Q: What surface does the binder cover?

A: A largely helical face of a tyrosine-type recombinase/integrase from Roseimicrobium sp. ORNL1, with a hydrophobic middle and charged edges. All structures and binding effects here are model predictions, untested by any assay.

Q: These are the starting sequences.

Target: MVAYTRENTINRRCAASGDFVEFMGLSGLGNGEVAELKVRDVDLARGKIWVRRQKTDTGFHIPIFPRLRPLVERLVRAQRSDPNAKLVPISEAKHALDSACKALQFPHFTQRSLRRMFITDALEKGIDVKTIAEWQGHRDGGKLILETYSHVRRPHHDRMAELLA

Binder, 77 residues: QSLRGAFFKYIRAARRYSSGSPRKSLKNARKVEKELKKLFKKAKKEGDKESQPFFSFFLSIIRIFKWYYKHEIRRNQ

Co-folded model of the target and the binder:
């Protein structure tokens, strides 16, 4: 009998962990939100995903962004379209992300890093703060969005000042 | 010998010459991505089912790191 090694266990979870991290980055959703997604929360026909707020009956919708859609379709197929199945079949990818950061000797990445990257990408593409806030479910009152906006638009501030001539 | 072992050997060699600047980190991340793509293709060609999820995972991560360092460059203006 061949004993299972730690490497074999990590390999089985690596694909799901990669999908989880990629989903967070492409969607802007947090760990708890992605962990709670079920296949039934995905509406491929309308291009929407229902996102539940932290174990409540309330939530919000996000669009299935074109960049996100191939991943969503693959995940739904992988779960055989079972409406009760978790969309991504793990609860978190923190350990895998931490291990990857160590292995590559890059700065530690967190959920906040992934959210900031989503917000930065959206702002650079010209998407307004209000729309991004809605897609984020108005988390933390939009503080991270505003902080990120200030950094992205800093050169613009000087030019805008000229409008008050 | 293993494709995963070859990857870690590559990483150790590449990291010896890295600096902390975001621009150099982005350049390094692009090199790592190129190596990961090469190894992933080789794993598929050889039918190495154990390495394919490993390289897929690291490709997902390195793309995020590239984007992170692009952001850090703009942040530091």

How do they meet?

A: Mostly through the binder's third helix. Its Phe57, Ile61, Ile64 and Phe65 lie along a strip running from target Cys14 past Val21 and Ala100 to Leu104, Phe106 and Phe109, while its Trp67 and Tyr68 reach target Met117. Each step makes substitutions in the incumbent, the best binder so far, and is judged against it.

Q: What does F8V+I11K+F65N do?

A: Predicted affinity decreases sharply, and no reliable pose remains. Binder Phe8 only grazes target Ala103, but Ile11 rests on target Leu104, and Phe65 on target Cys101, Leu104, Phe106 and Phe109. Putting charged and polar groups against that greasy patch is a plausible cause.

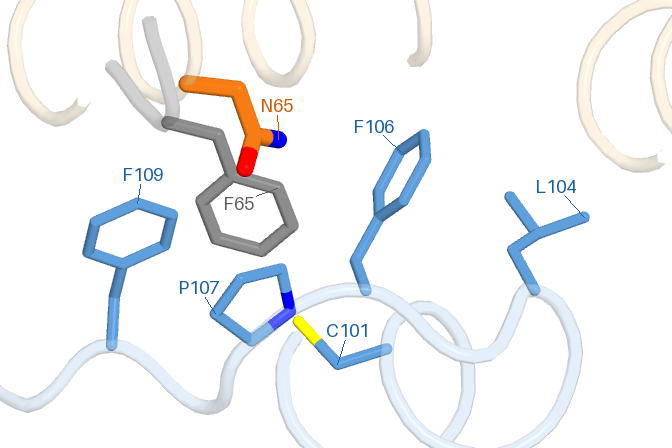
F65N near target Leu104, Phe106 and Phe109, with the old side chain gray, the new one orange and target residues blue. The close-ups each come from a single predicted structure, whose polar contacts are dashed; the description keeps to bonds found in a majority of the models.

Q: And F7L+E50D+I61Q?

A: It scores far below the incumbent, with no trustworthy placement. Binder Phe7 normally touches target Leu104, and Glu50 hardly reaches target Asn11. I suspect Gln61 most, since it brings an amide where isoleucine meets nonpolar target Val21 and Ala100.

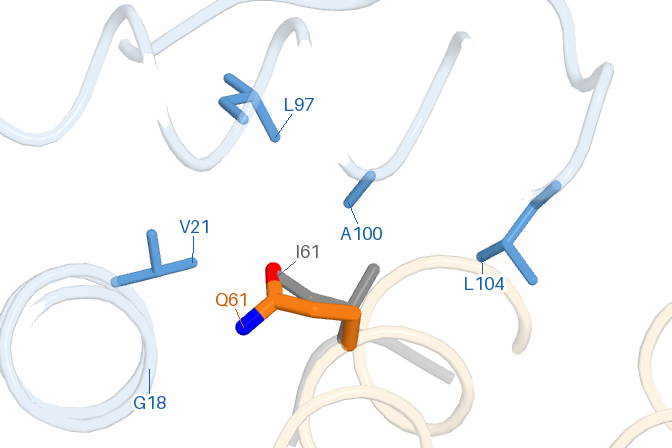
I61Q beside target Val21, Ala100 and Leu104.

Q: How about E50D+F57Y?

A: It is predicted to be harmless, without displacing the incumbent. Binder Tyr57 keeps phenylalanine's contacts with target Cys14, Ser17 and Gly18, and trades packing on Ala96 and Ala100 for a hydrogen bond to Ala96's backbone. Binder Asp50 makes a backbone hydrogen bond with target Asn11 but approaches the like-charged Glu7. Gains and costs may cancel.

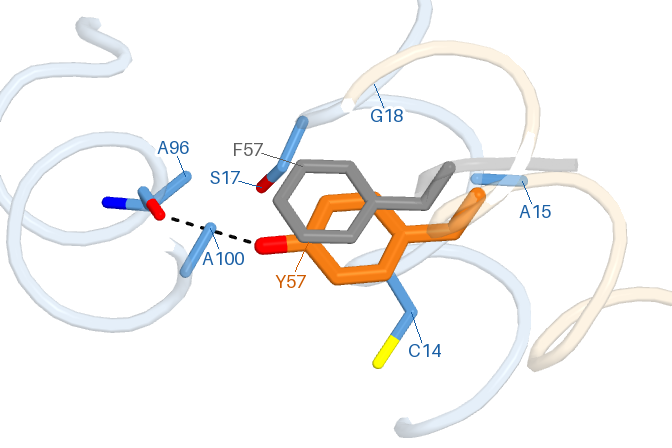
F57Y among target Cys14, Ser17, Gly18 and Ala96.

Q: What about I11V+Q77D?

A: Predicted affinity holds steady, and the incumbent stays. Binder Val11 still covers target Leu104, adding packing and a backbone hydrogen bond with Gln105, so a smaller hydrophobe seems sufficient. Binder position 77 has no lasting target contact either way.

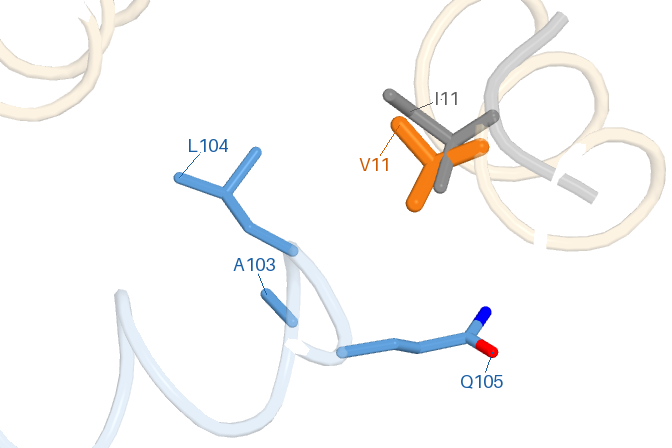
I11V next to target Leu104 and Gln105.

Q: What happens with F57W+I64K?

A: The pair is predicted to be very harmful, leaving no dependable pose. Tryptophan may be too bulky for binder Phe57's site between target Cys14 and Ala100. Lysine puts a charge where binder Ile64 meets target Val21, Phe109, Leu114 and Met117. Either could be responsible.

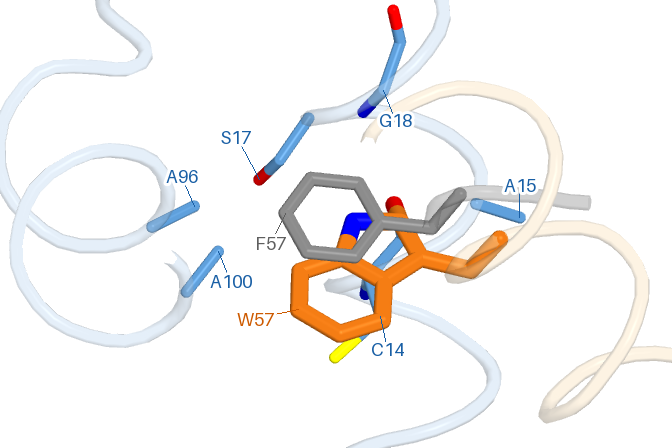
F57W near target Cys14, Gly18 and Ala100.

Q: And P53G+F57I+F65Y?

A: Predicted affinity decreases steeply, and the binder cannot be placed with confidence. Binder Pro53 only skims target Asn11, Cys14 and Ala15, but glycine could loosen the helix. Ile57 replaces a flat ring with a side chain that branches near the backbone, and Tyr65 adds a hydroxyl at the target's hydrophobic patch. Their effects cannot be separated.

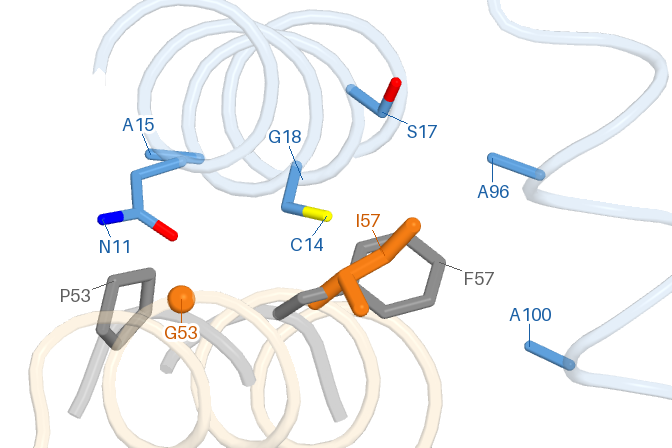
F57I and P53G near target Asn11, Cys14 and Ala15.

Q: What does Y68F+R75T change?

A: It scores level with the incumbent and is not adopted. Binder Phe68 lies against target Phe109 and Met117 just as tyrosine does, suggesting the hydroxyl is dispensable. Binder Thr75 preserves arginine's contact with target His151.

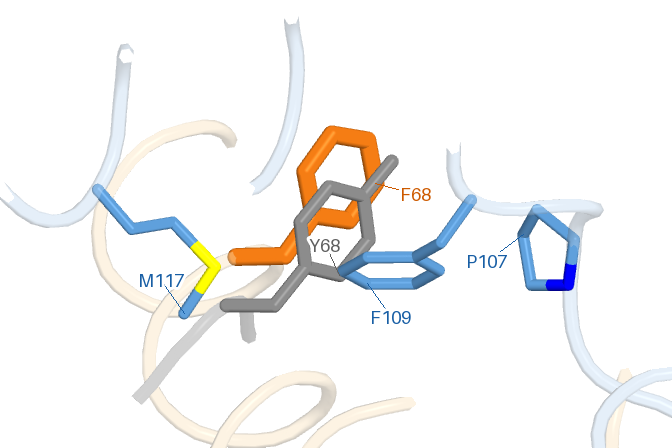
Y68F against target Phe109 and Met117.

Q: How does R4Y+I61V fare?

A: It scores below the incumbent. Binder Arg4's salt bridge to target Glu7 and hydrogen bond to Asn11 give way to a glancing tyrosine contact. Binder Val61, one carbon shorter than isoleucine, keeps target Ala100 but loses Val21. Both losses could matter.

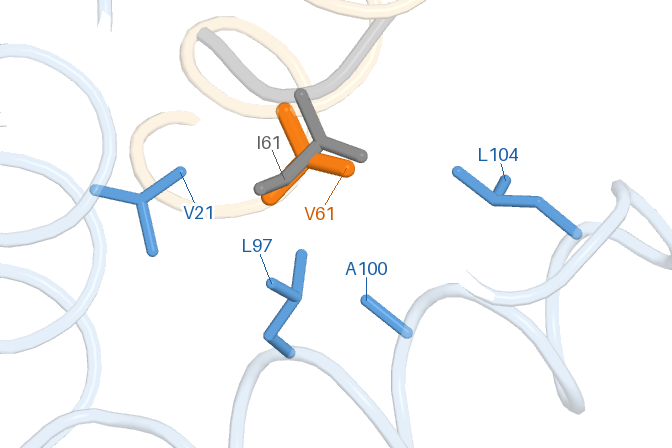
I61V between target Val21 and Ala100.

Q: What about I11M+W67Y+H71I?

A: Predicted affinity increases, making this the incumbent. Binder Met11 keeps target Leu104 and adds a backbone hydrogen bond with Gln105. Binder Tyr67 gives up tryptophan's contact with target Phe118, retains Met117, and hydrogen-bonds to target Arg67 and Asp121. Binder Ile71 loses histidine's hydrogen bond to target Thr120 but nestles against Met117, Thr120 and Asp121. A ring with a polar tip plausibly suits this border between greasy and charged surface, though the credit is shared.

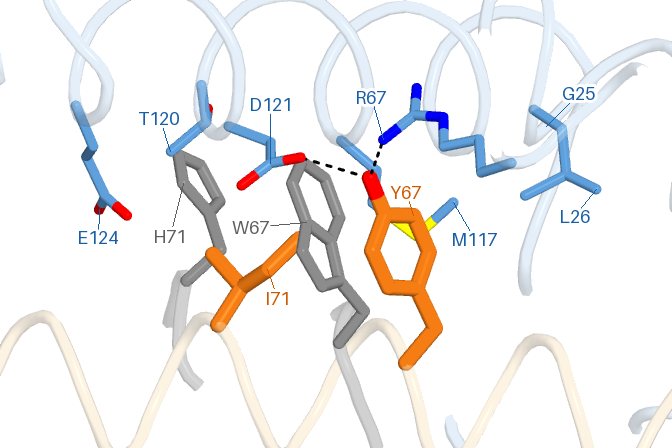
W67Y and H71I near target Arg67, Met117, Thr120 and Asp121.

Q: And Y17F+P53S?

A: This is predicted to be helpful, and both substitutions carry forward. In a binder loop, Tyr17 has no steady partner, whereas Phe17 settles on target Leu104 and Phe106. Binder Ser53 turns proline's faint touch into hydrogen bonds with the backbone of target Asn11 and Ala15. Each appears to match its surroundings better, one nonpolar and one polar.

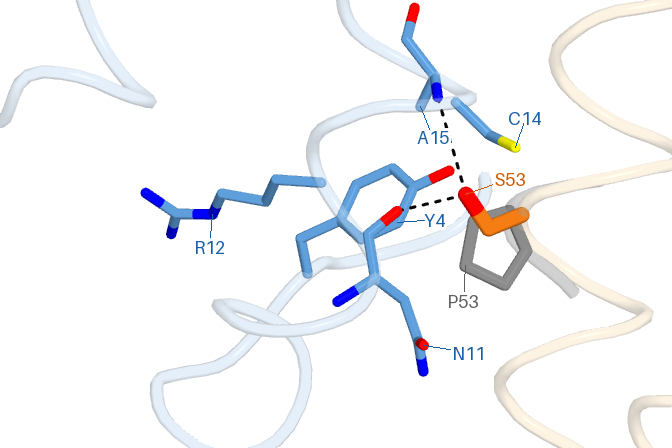
P53S beside target Asn11, Cys14 and Ala15.

Q: What does S53G+R63M+Y68I do?

A: It scores far below the incumbent. Binder Gly53 forfeits serine's hydrogen bonds, and Met63 merely touches target Glu22 where arginine makes a salt bridge. Binder Ile68 still reaches target Phe109 and Met117. The lost polar contacts may contribute, as may a more flexible helix.

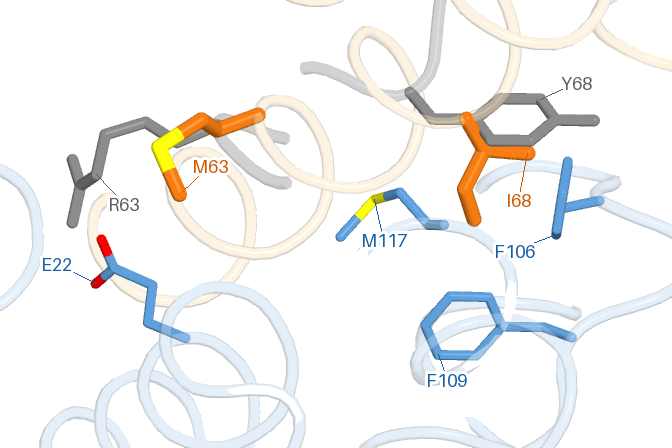
Y68I and R63M near target Glu22, Phe109 and Met117.

Q: How about R16Y+S60H+R74H?

A: Predicted affinity decreases greatly. Binder Tyr16 scarcely reaches target Gln105, which arginine leans on, and His74 loses arginine's salt bridge to target Asp121. Binder His60 keeps serine's hydrogen bond to target Glu22 but no longer contacts Gly18. A ring may fit poorly in that spot, and the missing salt bridge could add to the cost.

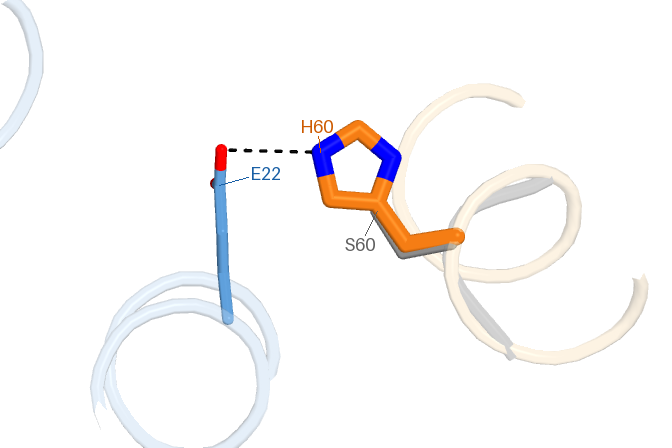
S60H beside target Glu22, with the old binder laid onto the new pose.

Q: And F17L+I62F+Y68H?

A: The combination is predicted to be harmless, and the incumbent stands. Binder Leu17 loses target Leu104 and only brushes Phe106, while Phe62 touches Leu104 as isoleucine does. Binder His68 keeps target Phe109 but drops Met117. The contacts do not explain why this thinner packing costs so little.

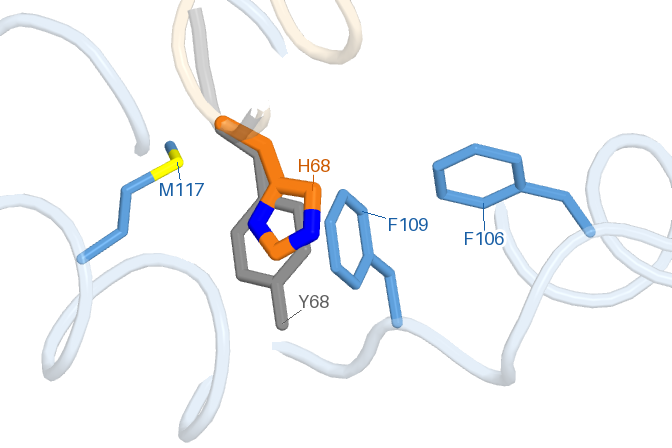
Y68H near target Phe106, Phe109 and Met117.

Q: What about M11I+F54V+Y68F?

A: It scores about even with the incumbent, so nothing is kept. Binder Ile11 reproduces methionine's contacts with target Leu104 and Gln105, and Phe68 matches tyrosine on target Phe109 and Met117. Binder position 54 stays marginal near target Cys14. This hints that methionine was not the source of the earlier gain.

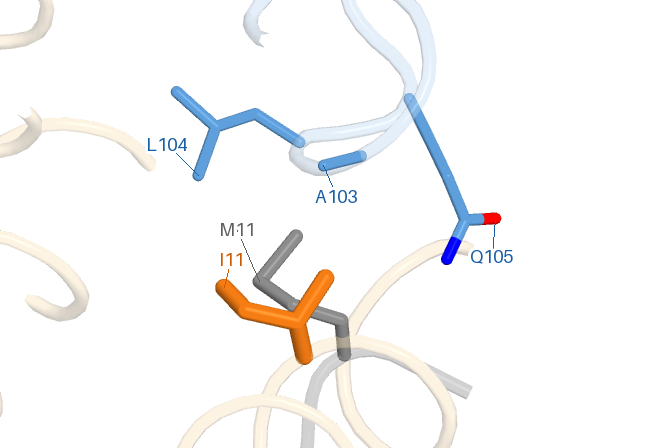
M11I next to target Leu104 and Gln105.

Q: What happens with F57L+K70E?

A: Predicted affinity increases, and this becomes the incumbent. Binder Leu57 keeps target Cys14, Ser17 and Ala96 while releasing Gly18 and Ala100, and binder Ser56 now meets target Ala15. Binder Lys70 has no stable partner, but Glu70 forms a salt bridge with target Arg67. The charge reversal is an appealing explanation, although leucine's fit may also count.

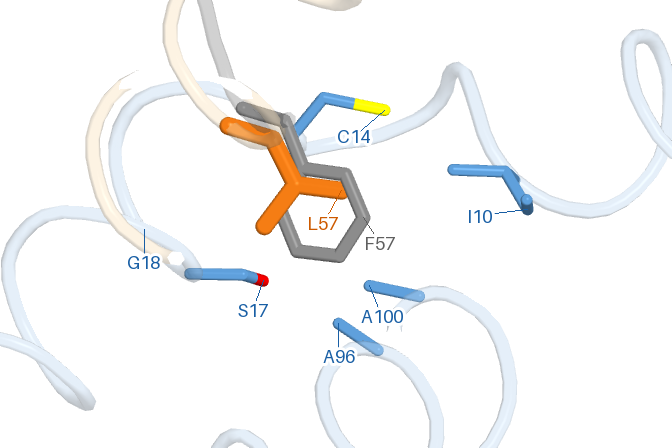
F57L among target Cys14, Ser17 and Ala96.

Q: And A29Q+L57T+I61L?

A: That is predicted to be severely harmful. Binder Gln29 loses alanine's contact with target Phe106. Binder Thr57 hydrogen-bonds to the backbone of target Cys14 and Ala15 but abandons Ser17 and Ala96. Binder Leu61 holds target Val21 while losing Ala100 and Leu104. The new hydrogen bonds apparently cannot repay so much lost packing.

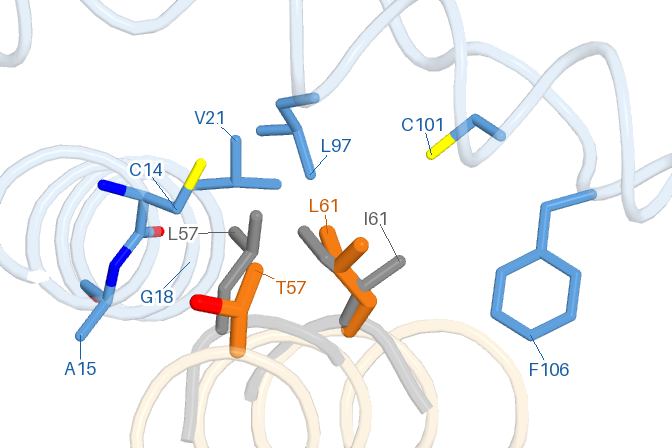
L57T and I61L near target Cys14, Ala15 and Val21.

Q: How does S25D+R63Y+F65I fare?

A: It scores above the incumbent and replaces it. Binder position 25 stays clear of the target. Binder Tyr63 exchanges arginine's salt bridge to target Glu22 for packing on Glu22 and Leu26, and removes a positive charge close to another. Binder Ile65 keeps target Phe106 and Phe109, releasing Cys101 and Leu104, while binder Phe17 regains Leu104. The broader nonpolar coverage may help, but no substitution is isolated. Neither that salt bridge nor a ring at 65 seems essential.

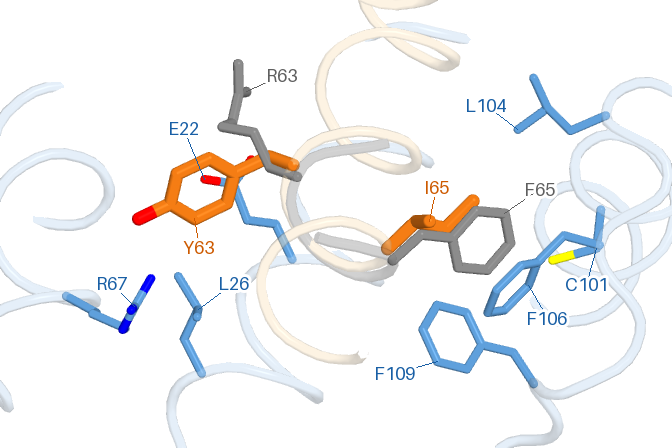
F65I and R63Y near target Glu22, Leu26, Phe106 and Phe109.

Q: What about I64L+Y68H?

A: Predicted affinity is essentially unchanged, so the incumbent remains. Binder Leu64 keeps target Glu22, Leu26 and Phe109, exchanging Met117 for Val21 and Gly25. Binder His68 retains target Phe106 and Phe109 but loses His108 and Met117. The packing seems to shift without improving.

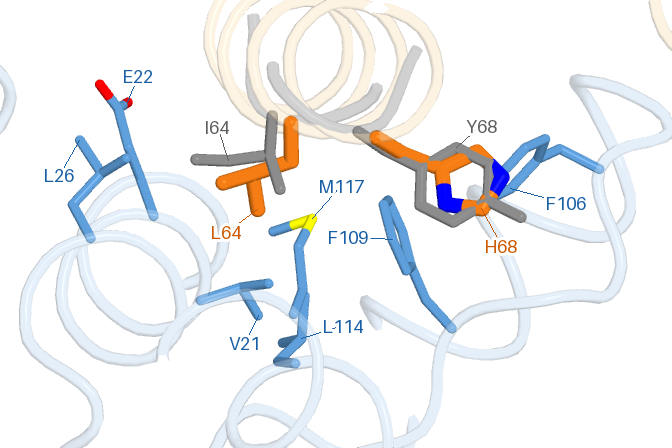
I64L and Y68H near target Val21, Leu26, Phe109 and Met117.

Q: Which design comes out best overall?

A: The one carrying I11M+Y17F+S25D+P53S+F57L+R63Y+F65I+W67Y+K70E+H71I. It scores far above the start, with a confidently modelled interface.

Its sequence: QSLRGAFFKYMRAARRFSSGSPRKDLKNARKVEKELKKLFKKAKKEGDKESQSFFSLFLSIIYIIKYYYEIEIRRNQ

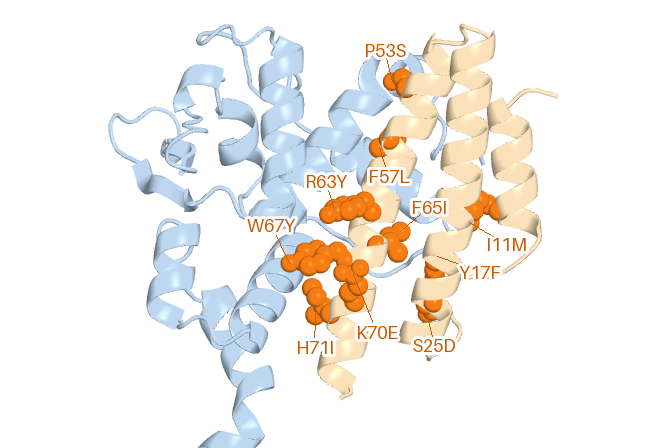
The whole final complex, with the target pale blue, the binder pale orange and side chains that differ from the start as orange spheres.

Q: So what does this target want from a binder?

A: The predictions favor a hydrophobic stripe along the binder's third helix: leucine at 57 against target Cys14 and Ala96, phenylalanine at 58 over Ala100 and Leu104, isoleucine at 61 on Val21, and aliphatic side chains at 64 and 65 toward Phe109. Binder position 68 accepts tyrosine, phenylalanine or histidine. Hydrophobes at binder 11 and 17 help cover target Leu104.

Around that stripe they favor matched polar partners: binder Ser53 for the target backbone near Ala15, Ser60 for target Glu22, Tyr67 and Arg74 for target Asp121, and Glu70 for target Arg67. Binder Tyr63 and Ile71 extend the packing to target Leu26 and Met117.

They disfavor designs with lysine at binder 11 or 64, polar groups at 61 or 65, glycine at 53, or tryptophan, isoleucine or threonine at 57. Even valine and leucine at 61 appear only in designs that lose ground. Each of these comes with other substitutions, so the individual warnings remain inferences.